Designing an antibody Fv against a tegument protein

The target is a tegument protein, or possibly one domain of it. The site spans helices, strands and loops, and it mixes aromatic side chains and methionines with polar and charged groups. The binder is an antibody Fv, a pair of heavy and light variable domains.

Target sequence: MTEIEKLDAMLTELHVNHDLHRRFPEMDKDFSDKDWGWQVTVNDKNFGGNWDAICGYGSYGFKQGLLEVMGNIRDDNGVEGWLTAEQVVEIARKAGQQT

Starting design: VH: EVQLQQSGTVLARPGTSVKMSCKASGYTFTSFDMHWVKQRPGQGLEWIGSIIPSTGMTNYKQKFKGKAKLTAVTSASTAYMEVNSLTNEDSAVYYCTRTKFFWSLAYWGQGTLVTVSA VL: DIQMTQTTSSLSASLGDRVTIGCRASQDVDNLVNWYQQKPDGAVRLLIYYASKLHSGVPSRFSGSGSGTHFSLTISNLEQEDIGTYFCHQSIARRTTFGSGTKLEIK

Predicted starting complex, target first:
């Protein structure tokens, strides 16, 4: 399983409101020479609020199959990369506990 | 057709805040990200950040985090930027701009001039 | 953040000339480079997206090339209305960045 698929599975198990989809479907059709990859979007007040994780061409950690996150789970940076699915869930869980 | 109408010129004193607006028309406001760009006199374009109007999720250039605040009111199809703790370095034209394909910034507002002086 | 470098800050050319403006990315940005024109009155418009694709309504004398880290914008048959400042822009990273700009003057 890829890290983004692991994240999707972990969020499903935790009953977190989220969605997994292609990051850029239009690019997949017209510019298929790169893997533009997947996005998980999360909107769950009990699990870090409003944030996403991506893994595709140009994202931080893509070459290593690792995730980049953005949004309310990152107080001090807004964007962080090179994360495993477990690391992302732990960041989001800690953010939800601080509400 | 897509139009971005920005609020008018602001004359402000140091240490105060300014909130400027960008009213969108000609498209579904919640379907596209809105970006903000700063240009100081005689300088180049500098990306400030972006907002996803449907969720309120923001992304800032690091130097603007805590300095600029992006918001959106979807019922009014309007994006806002507030710049706080104004100094002379904040005197600039500020543009709102909307993406199209490949995150190209295809539609631009006319700019809002902010002048900060004592 | 990815830096976009335009080493030429200004250039002068004559009507009818072919001019080329360069741009270098600090890391591989594939073809996700865009070019913008800013007119002297401040109005900004998109010229080229995806390194080489012409935006709707832009004259065909504008063209873009390059991939990876080296990009160029070419204006053939220079016209008076082409006066302005030209910016490259990477859009592969979510913290998107502009080059410093190249001012074009007609002598």
């Amino acid at each position: 399983m890829t890290e983004i698929e692991k994240l999707d599975a972990m969020l499903t198990e935790l009953h977190v409101n989220h969605d997994l989809h292609r990051r850029f479907p239009e690019m997949d059709k017209d510019f298929s020479d790169k893997d533009w990859g997947w996005q998980v979007t999360v909107n769950d007040k009990n699990f870090g609020g409003n944030w996403d994780a991506i893994c595709g061409y140009g994202s931080y950690g893509f070459k290593q199959g690792l995730l980049e996150v953005m949004g309310n789970i990152r107080d001090d940076n807004g964007v962080e990369g090179w994360l495993t699915a477990e690391q992302v869930v732990e960041i989001a869980r800690k953010a939800g506990q601080q509400t | 057709e897509v139009q971005l109408q920005q609020s008018g010129t602001v004359l402000a004193r140091p240490g105060t805040s300014v909130k400027m607006s960008c009213k969108a028309s000609g498209y579904t406001f919640t379907s596209f990200d809105m970006h903000w760009v700063k240009q100081r006199p005689g300088q180049g374009l500098e990306w400030i950040g972006s907002i996803i109007p449907s969720t309120g999720m923001t992304n800032y250039k690091q130097k603007f985090k805590g300095k600029a605040k992006l918001t959106a009111v979807t019922s009014a199809s309007t994006a806002y930027m507030e710049v706080n703790s104004l100094t002379n370095e904040d005197s600039a034209v500020y543009y709102c701009t909307r993406t199209k394909f490949f995150w190209s910034l295809a539609y631009w507002g006319q700019g809002t001039l902010v002048t900060v002086s004592a | 953040d990815i830096q976009m470098t335009q080493t030429t800050s200004s250039l002068s050319a004559s009507l009818g000339d072919r001019v080329t403006i360069g741009c270098r990315a600090s890391q591989d940005v594939d073809n996700l480079v865009n070019w913008y024109q800013q007119k002297p009155d401040g109005a900004v418009r998109l010229l080229i997206y995806y390194a080489s694709k012409l935006h709707s309504g832009v004259p065909s004398r504008f063209s873009g090339s390059g991939s990876g880290t080296h990009f160029s914008l070419t204006i053939s048959n220079l016209e008076q209305e082409d006066i302005g400042t030209y910016f490259c822009h990477q859009s592969i990273a979510r913290r998107t960045t502009f080059g410093s700009g190249t001012k074009l003057e007609i002598k």

Binder residues carry H: for the heavy chain or L: for the light chain, and residues without a prefix are the target's. Numbering runs sequentially along each chain. All structures and outcomes here are model predictions, so experiments might show something different.

What happens if the starting design, our baseline, takes H:T58L, L:L32E and L:R95E? By the model, this variant is less likely to bind. In the baseline, H:T58 grazes M70, L:L32 rests against W36, and L:R95 lies on V79 while hydrogen-bonding to the N77 backbone. The variant cannot be placed reliably, so its contacts are unknown. Putting two carboxylates beside hydrophobic groups is a plausible cost.

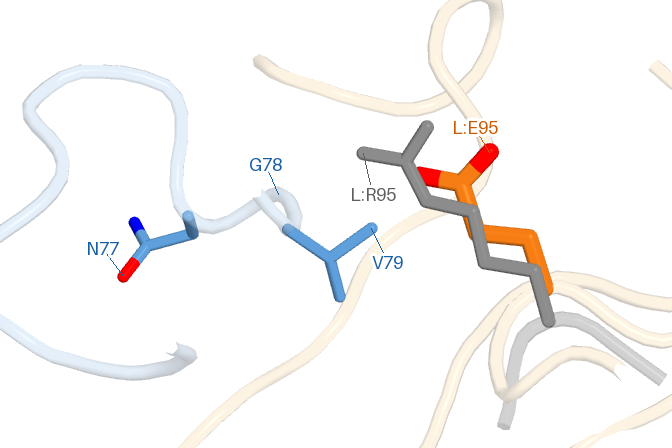
L:R95E is shown near N77, G78 and V79, with the old side chain gray, the new one orange and the target's residues blue. Dashes in these pictures mark polar contacts in a single prediction; the text counts only contacts that most of the models share.

How does CDR-H2, the second heavy-chain binding loop, respond to H:T55N and H:M57I? The predicted chance of binding is about the same, and the baseline stays. H:N55 keeps the backbone hydrogen bond to N50, a kind of bond that need not depend on the side chain. The shorter, branched H:I57 retains W51 and M70 and trades D52 and G71 for N50, apparently an even exchange.

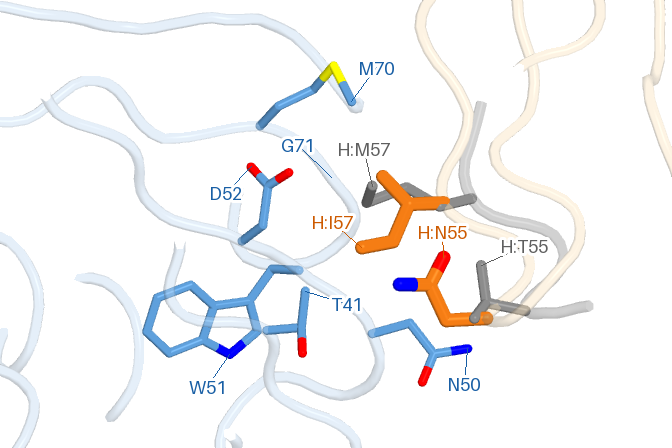
H:M57I and H:T55N are shown with N50, W51, D52 and M70.

What about H:F101Y and H:F102L in CDR-H3, with L:R95I in CDR-L3? The model finds binding about as likely as before, so none is kept. H:F101 sits against E26, whereas tyrosine only brushes E26 and D30. H:L102 holds on to M27 and F31 and adds W36. L:I95 loses the bond to N77 and scarcely reaches V79. The added contact may offset the loosened ones.

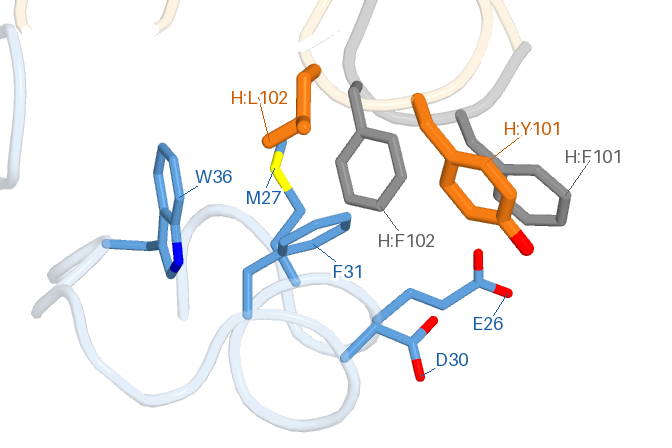
H:F102L and H:F101Y appear beside E26, M27, F31 and W36.

Suppose the mutations are H:G56V and H:W103I: what follows? Modelled binding is essentially unchanged, and the starting design remains the baseline. Valine adds a faint touch on N50, although H:T55 loses its bond there. Isoleucine gives up the tryptophan's contact with F24. The contacts do not explain why these losses cost so little.

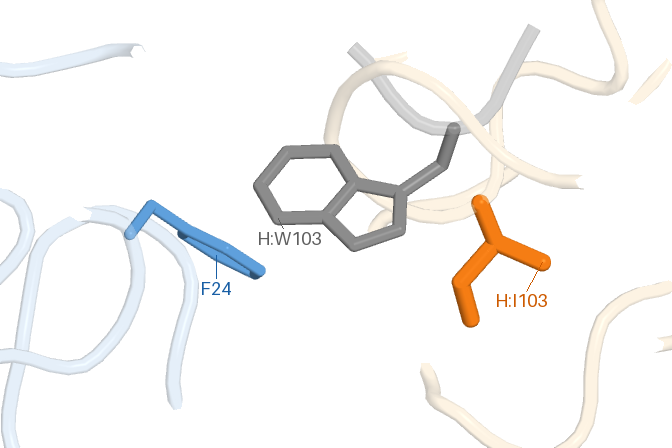
H:W103I is shown with the target's F24.

Where do H:F101L, H:F102T and L:R94S lead? They make binding far less likely in the model, which finds no dependable arrangement for the complex. In the baseline, the two phenylalanines cover E26, M27 and F31. L:R94 forms salt bridges with D52 and E68 and lies along I54 and M70, using both its charged tip and its long stem. Serine offers neither, which is a likely cost, though it cannot be separated from the loss of the rings.

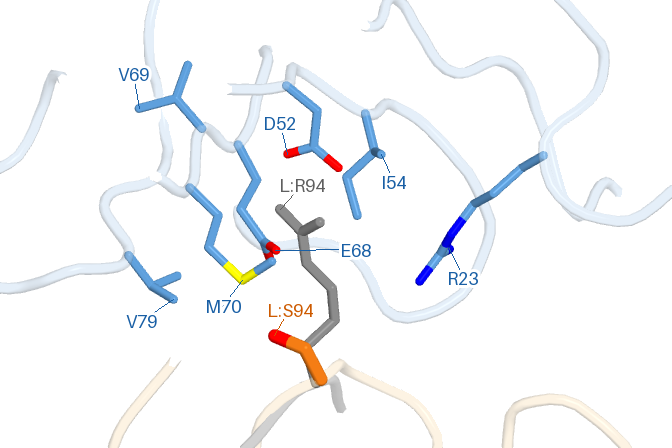
L:R94S is shown near D52, I54, E68 and M70, with the variant laid onto the earlier design's pose.

What do you expect from H:M57I with L:I92F and L:A93F? This variant is more likely to bind, by the model, and becomes the baseline. H:I57 fits against N50, W51, D52 and M70. L:F92 keeps the isoleucine's partners, Y57 and G58, while L:F93 reaches Y60 where alanine has no steady contact. Elsewhere, H:F101 leaves E26. Since H:M57I brings no gain alongside H:T55N, the light-chain rings are the likelier source, but neither is tested alone.

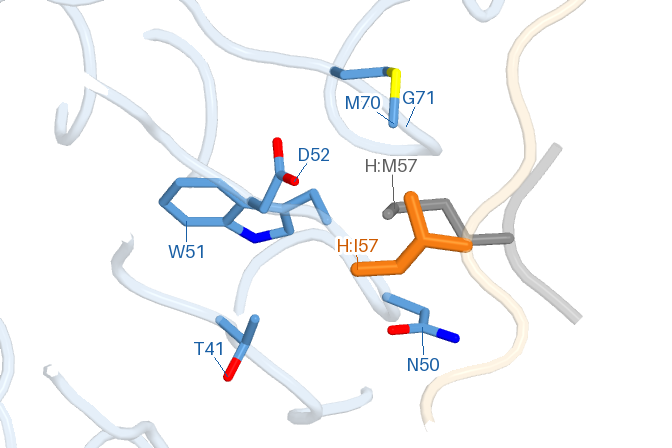
H:M57I is shown among N50, W51, D52, M70 and G71.

How do L:D30T, L:F92S and L:R94L fare? Predicted binding becomes far less likely. The variant has no trustworthy structure, but we can see what it replaces: L:D30 pairs with K34 and bonds to Y57, L:F92 covers Y57 and G58, and L:R94 bridges D52 and E68. Both variants lacking that arginine fall steeply, suggesting that its salt bridges outweigh any repulsion from nearby R23.

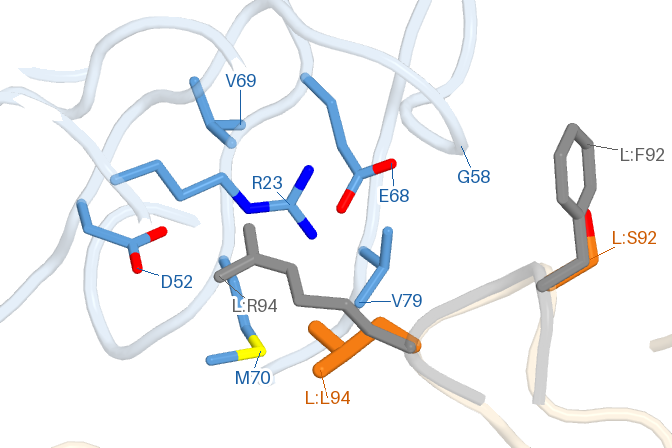
L:R94L and L:F92S are shown near D52, G58, E68 and M70, with the variant superimposed on the earlier design's pose.

Back in CDR-H2, what comes of H:G56N and H:I57R? The model rates this variant far less likely to bind and cannot settle its position. H:G56 has no steady partner, but H:I57 lies against a patch that includes W51 and M70. Although D52 is close, a long, charged arginine may fit that patch poorly. Replacing glycine could also strain the loop.

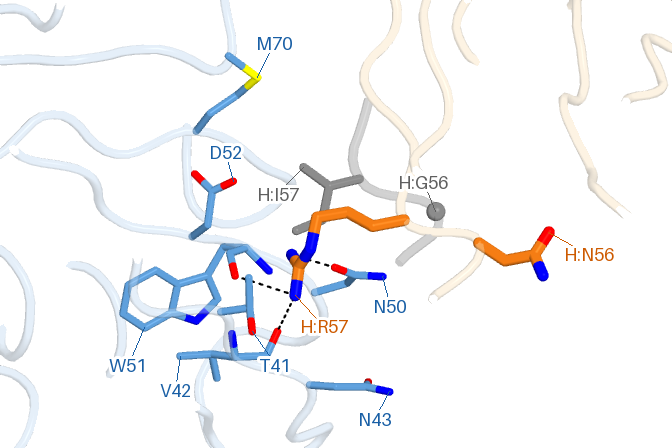
H:I57R and H:G56N appear with T41, N50, W51, D52 and M70.

What is the effect of H:F102I, L:D30N and L:F93P? Binding is less likely, according to the model. H:I102 keeps M27 and W36 but loses F31. Neutral L:N30 stays on Y57 but lacks the salt bridge to K34. Proline still meets Y60, while neighboring L:F92 slips off Y57. L:Y49 and L:Y50 pick up F31, apparently without making up the difference.

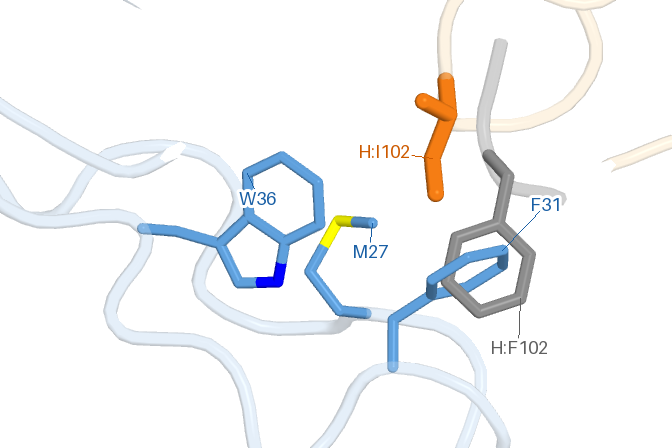
H:F102I is shown with M27, F31 and W36.

What if the baseline takes H:W103F and L:F93G? The result is far more likely to bind, by the model, and both mutations are carried forward. H:F103 meets F24 and W36 just as tryptophan does. L:G93 gives up the ring contact with Y60 and forms a backbone-to-backbone hydrogen bond with G58. Around them, H:I52 gains M70, and L:Y50 bonds to K34 and leans on Y57. Meanwhile H:F102 loses M27, L:D30 loses K34, and L:F92 loses Y57. Less bulk may let the loops seat more closely, though the two mutations cannot be judged separately.

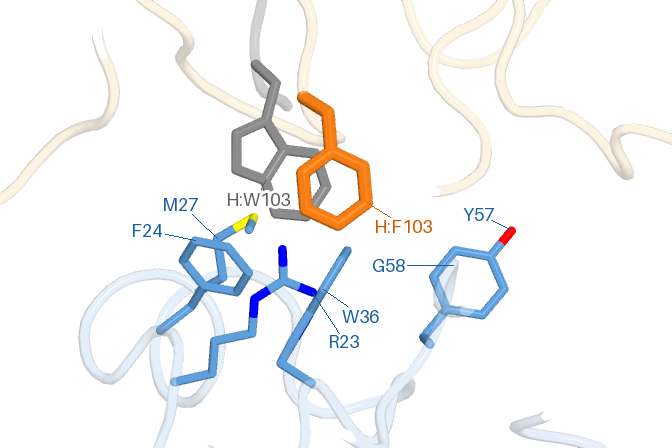
H:W103F is shown near F24, M27, W36 and Y57.

How would H:I57F and H:K100R change things? The computed likelihood of binding drops sharply. Phenylalanine reaches T41 but loses the isoleucine's contact with M70. H:I52 also leaves M70, and the hydrogen bonds from H:T55 to N50 and from H:K65 to D76 disappear. H:R100 merely grazes M27, where lysine has no steady contact. The pattern suggests that the ring displaces CDR-H2.

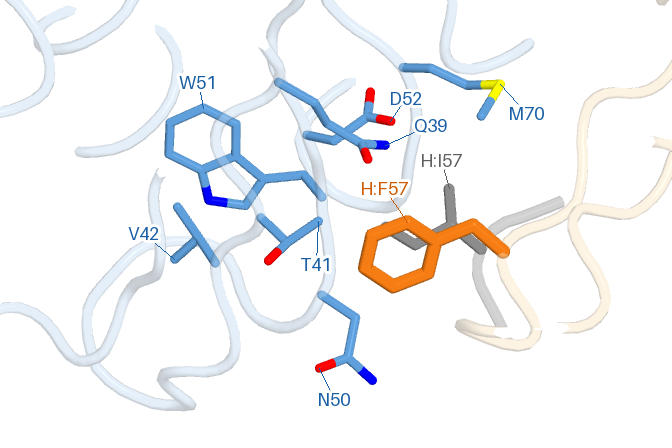
H:I57F appears among T41, N50, W51, D52 and M70.

In CDR-L3, what do L:F92L and L:G93K do? They leave the design less likely to bind in the model. Leucine keeps G58 and exchanges Y60 for Y57. Lysine touches Y60 and bonds to the G58 backbone, but the direct pairing of the two backbones is gone. L:D30 regains K34, while L:Y50 loses K34 and Y57 and L:R95 loses V79. Glycine may allow a fit that a long side chain disturbs.

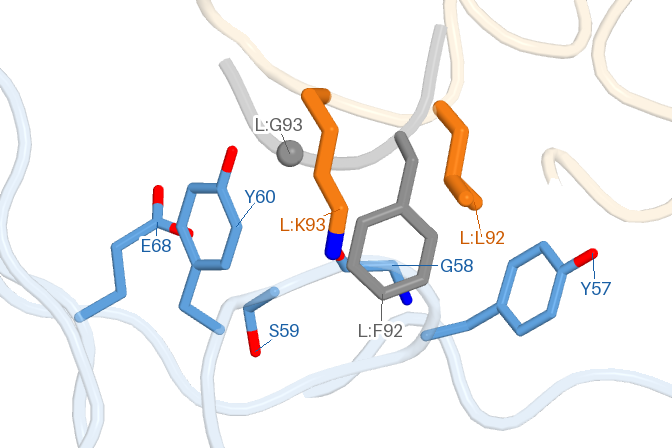
L:F92L and L:G93K are shown beside Y57, G58, S59 and Y60.

What happens with H:F32Y, H:T58I and L:V29T? The model makes this variant more likely to bind, and it becomes the baseline. In CDR-H1, tyrosine adds a hydroxyl and hydrogen-bonds to E26, where phenylalanine has no steady partner. H:F101 also settles onto E26 and M27. H:I58 trades a hydrogen bond to N77 for light touches on M70, G71 and N77, and H:K65 loses its bond to D76. L:T29, like valine, makes no lasting contact, while adjacent L:D30 shifts to bonding with the Y57 backbone. The new hold on E26 is a plausible cause, though no variant isolates it.

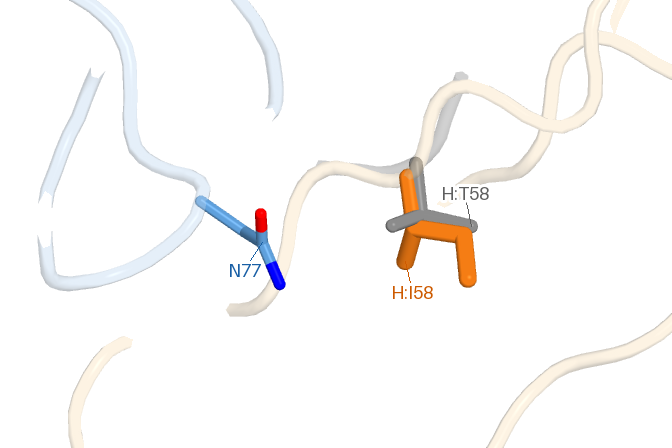
H:T58I is shown with the target's N77.

How does the design respond to L:Y50S and L:R95H? Its predicted chance of binding falls. L:Y50, in CDR-L2, lies against K34 and Y57 and hydrogen-bonds to the latter. Serine also has a hydroxyl but seems too short to reach either. Histidine only skims Y60, where arginine rests against it. CDR-H3 changes partners too: H:F102 gains K34 and Y57, but H:F101 loses E26 and M27, and H:F103 loses M27.

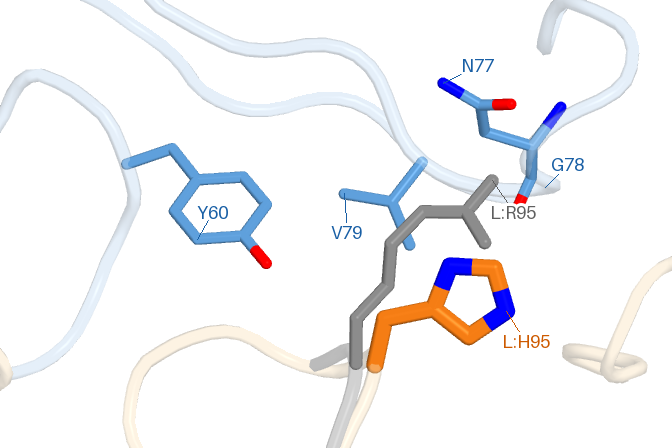
L:R95H appears near Y60, N77, G78 and V79.

What would you predict for H:F101L, L:L32F and L:R95H? By the model, binding is far less likely. H:F101 spans E26, M27 and F31, while leucine retains only M27. L:F32 keeps Y57 and adds G58, but L:D30 loses its bond to Y57, and histidine again makes only glancing contact. H:F103 exchanges M27 for R23. Thinner coverage around M27 may contribute, as may crowding by the new light-chain ring.

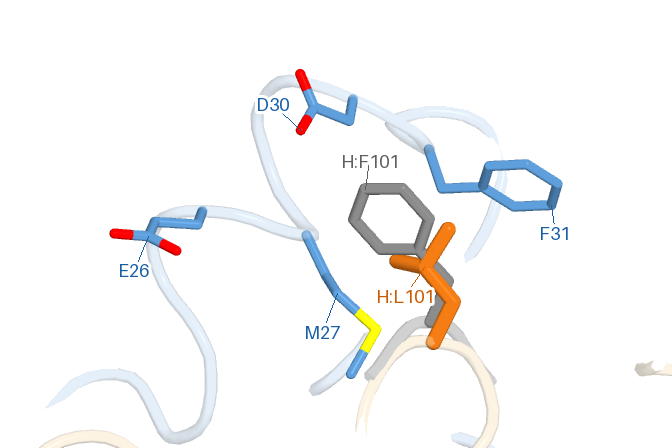
H:F101L is shown with E26, M27, D30 and F31.

Where do L:Y50K and L:R95D take the design? It comes out far less likely to bind in the prediction. Lysine loses the tyrosine's contacts and puts a positive charge beside K34, where it is probably repelled. Aspartate replaces the arginine's packing against Y60 with a hydrogen bond. H:F102 gains Y57, but L:D30 loses its bond there and H:F101 again leaves E26 and M27.

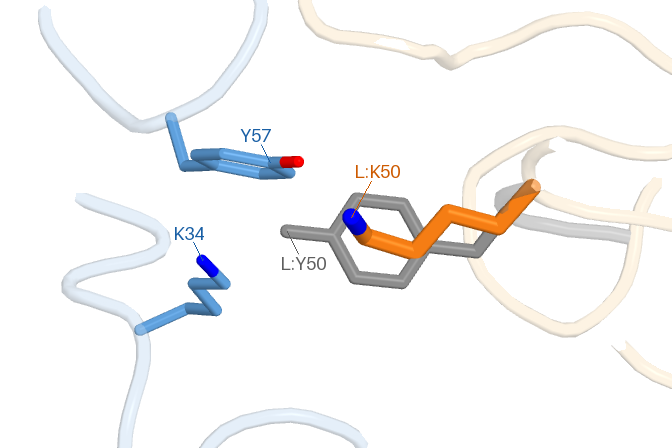
L:Y50K is shown beside K34 and Y57.

What comes of combining H:I57F, L:D30N and L:F92K? The model judges binding far less likely. As before, H:F57 misses M70 and H:T55 loses its bond to N50. L:N30 preserves the backbone bond to Y57 but forfeits the aspartate's salt bridge, which in this baseline is with K63. L:K92 hardly reaches G58 and Y60, both covered by phenylalanine. Each mutation weakens a contact, so all may share the cost.

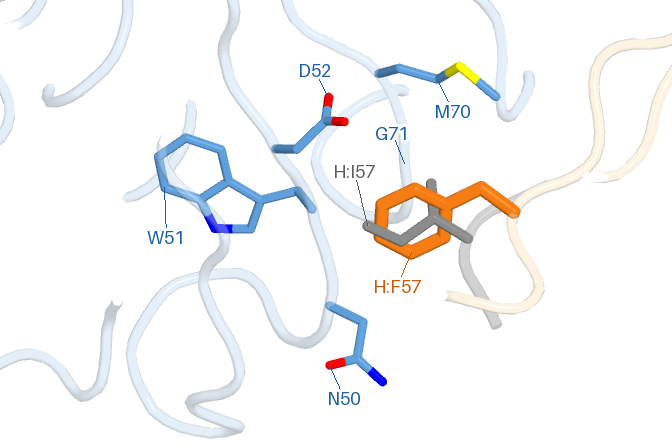
H:I57F is shown with N50, W51, D52, M70 and G71.

The best design overall carries H:F32Y, H:M57I, H:T58I, H:W103F, L:V29T, L:I92F and L:A93G. By the model, it is far more likely to bind than the starting design, and its interface is predicted with confidence.

Final design: VH: EVQLQQSGTVLARPGTSVKMSCKASGYTFTSYDMHWVKQRPGQGLEWIGSIIPSTGIINYKQKFKGKAKLTAVTSASTAYMEVNSLTNEDSAVYYCTRTKFFFSLAYWGQGTLVTVSA VL: DIQMTQTTSSLSASLGDRVTIGCRASQDTDNLVNWYQQKPDGAVRLLIYYASKLHSGVPSRFSGSGSGTHFSLTISNLEQEDIGTYFCHQSFGRRTTFGSGTKLEIK

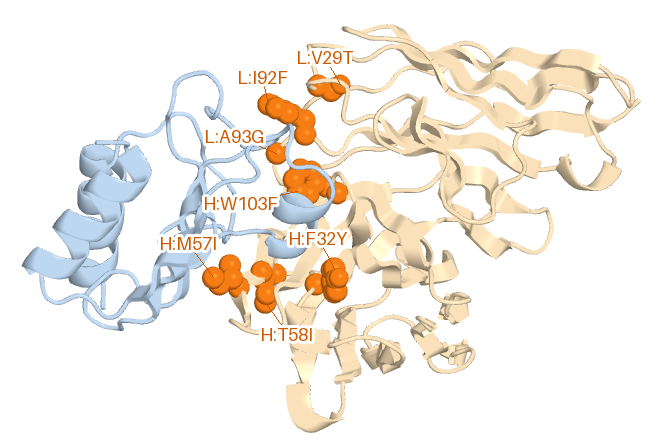
The whole final complex is shown with the target pale blue, the binder pale orange and the side chains that differ from the start as orange spheres.

So what does this target want from a binder? Because every variant combines mutations, preferences at single positions remain inferences. The predictions favor hydrophobic coverage of F24, M27, F31 and W36, supplied by H:F101, H:F102 and H:F103, with H:Y32 bonding to E26 alongside. Against W51 and M70 they favor a medium-sized, nonaromatic hydrophobic residue such as H:I57, with the backbone bond from H:T55 to N50 intact.

In the light chain, they favor a long positive side chain, L:R94, at D52 and E68, and the acids L:D28 and L:D30 near K63. Around the target loop from Y57 to Y60, they favor the rings of L:Y50 and L:F92, the long reach of L:R95, and the small L:G93 pairing its backbone with G58.

The predictions argue against phenylalanine or arginine in place of H:I57, leucine for H:F101, serine or lysine for L:Y50, and an acid or histidine for L:R95. They also disfavor variants that remove the charge of L:R94 or L:D30, or the ring of L:F92.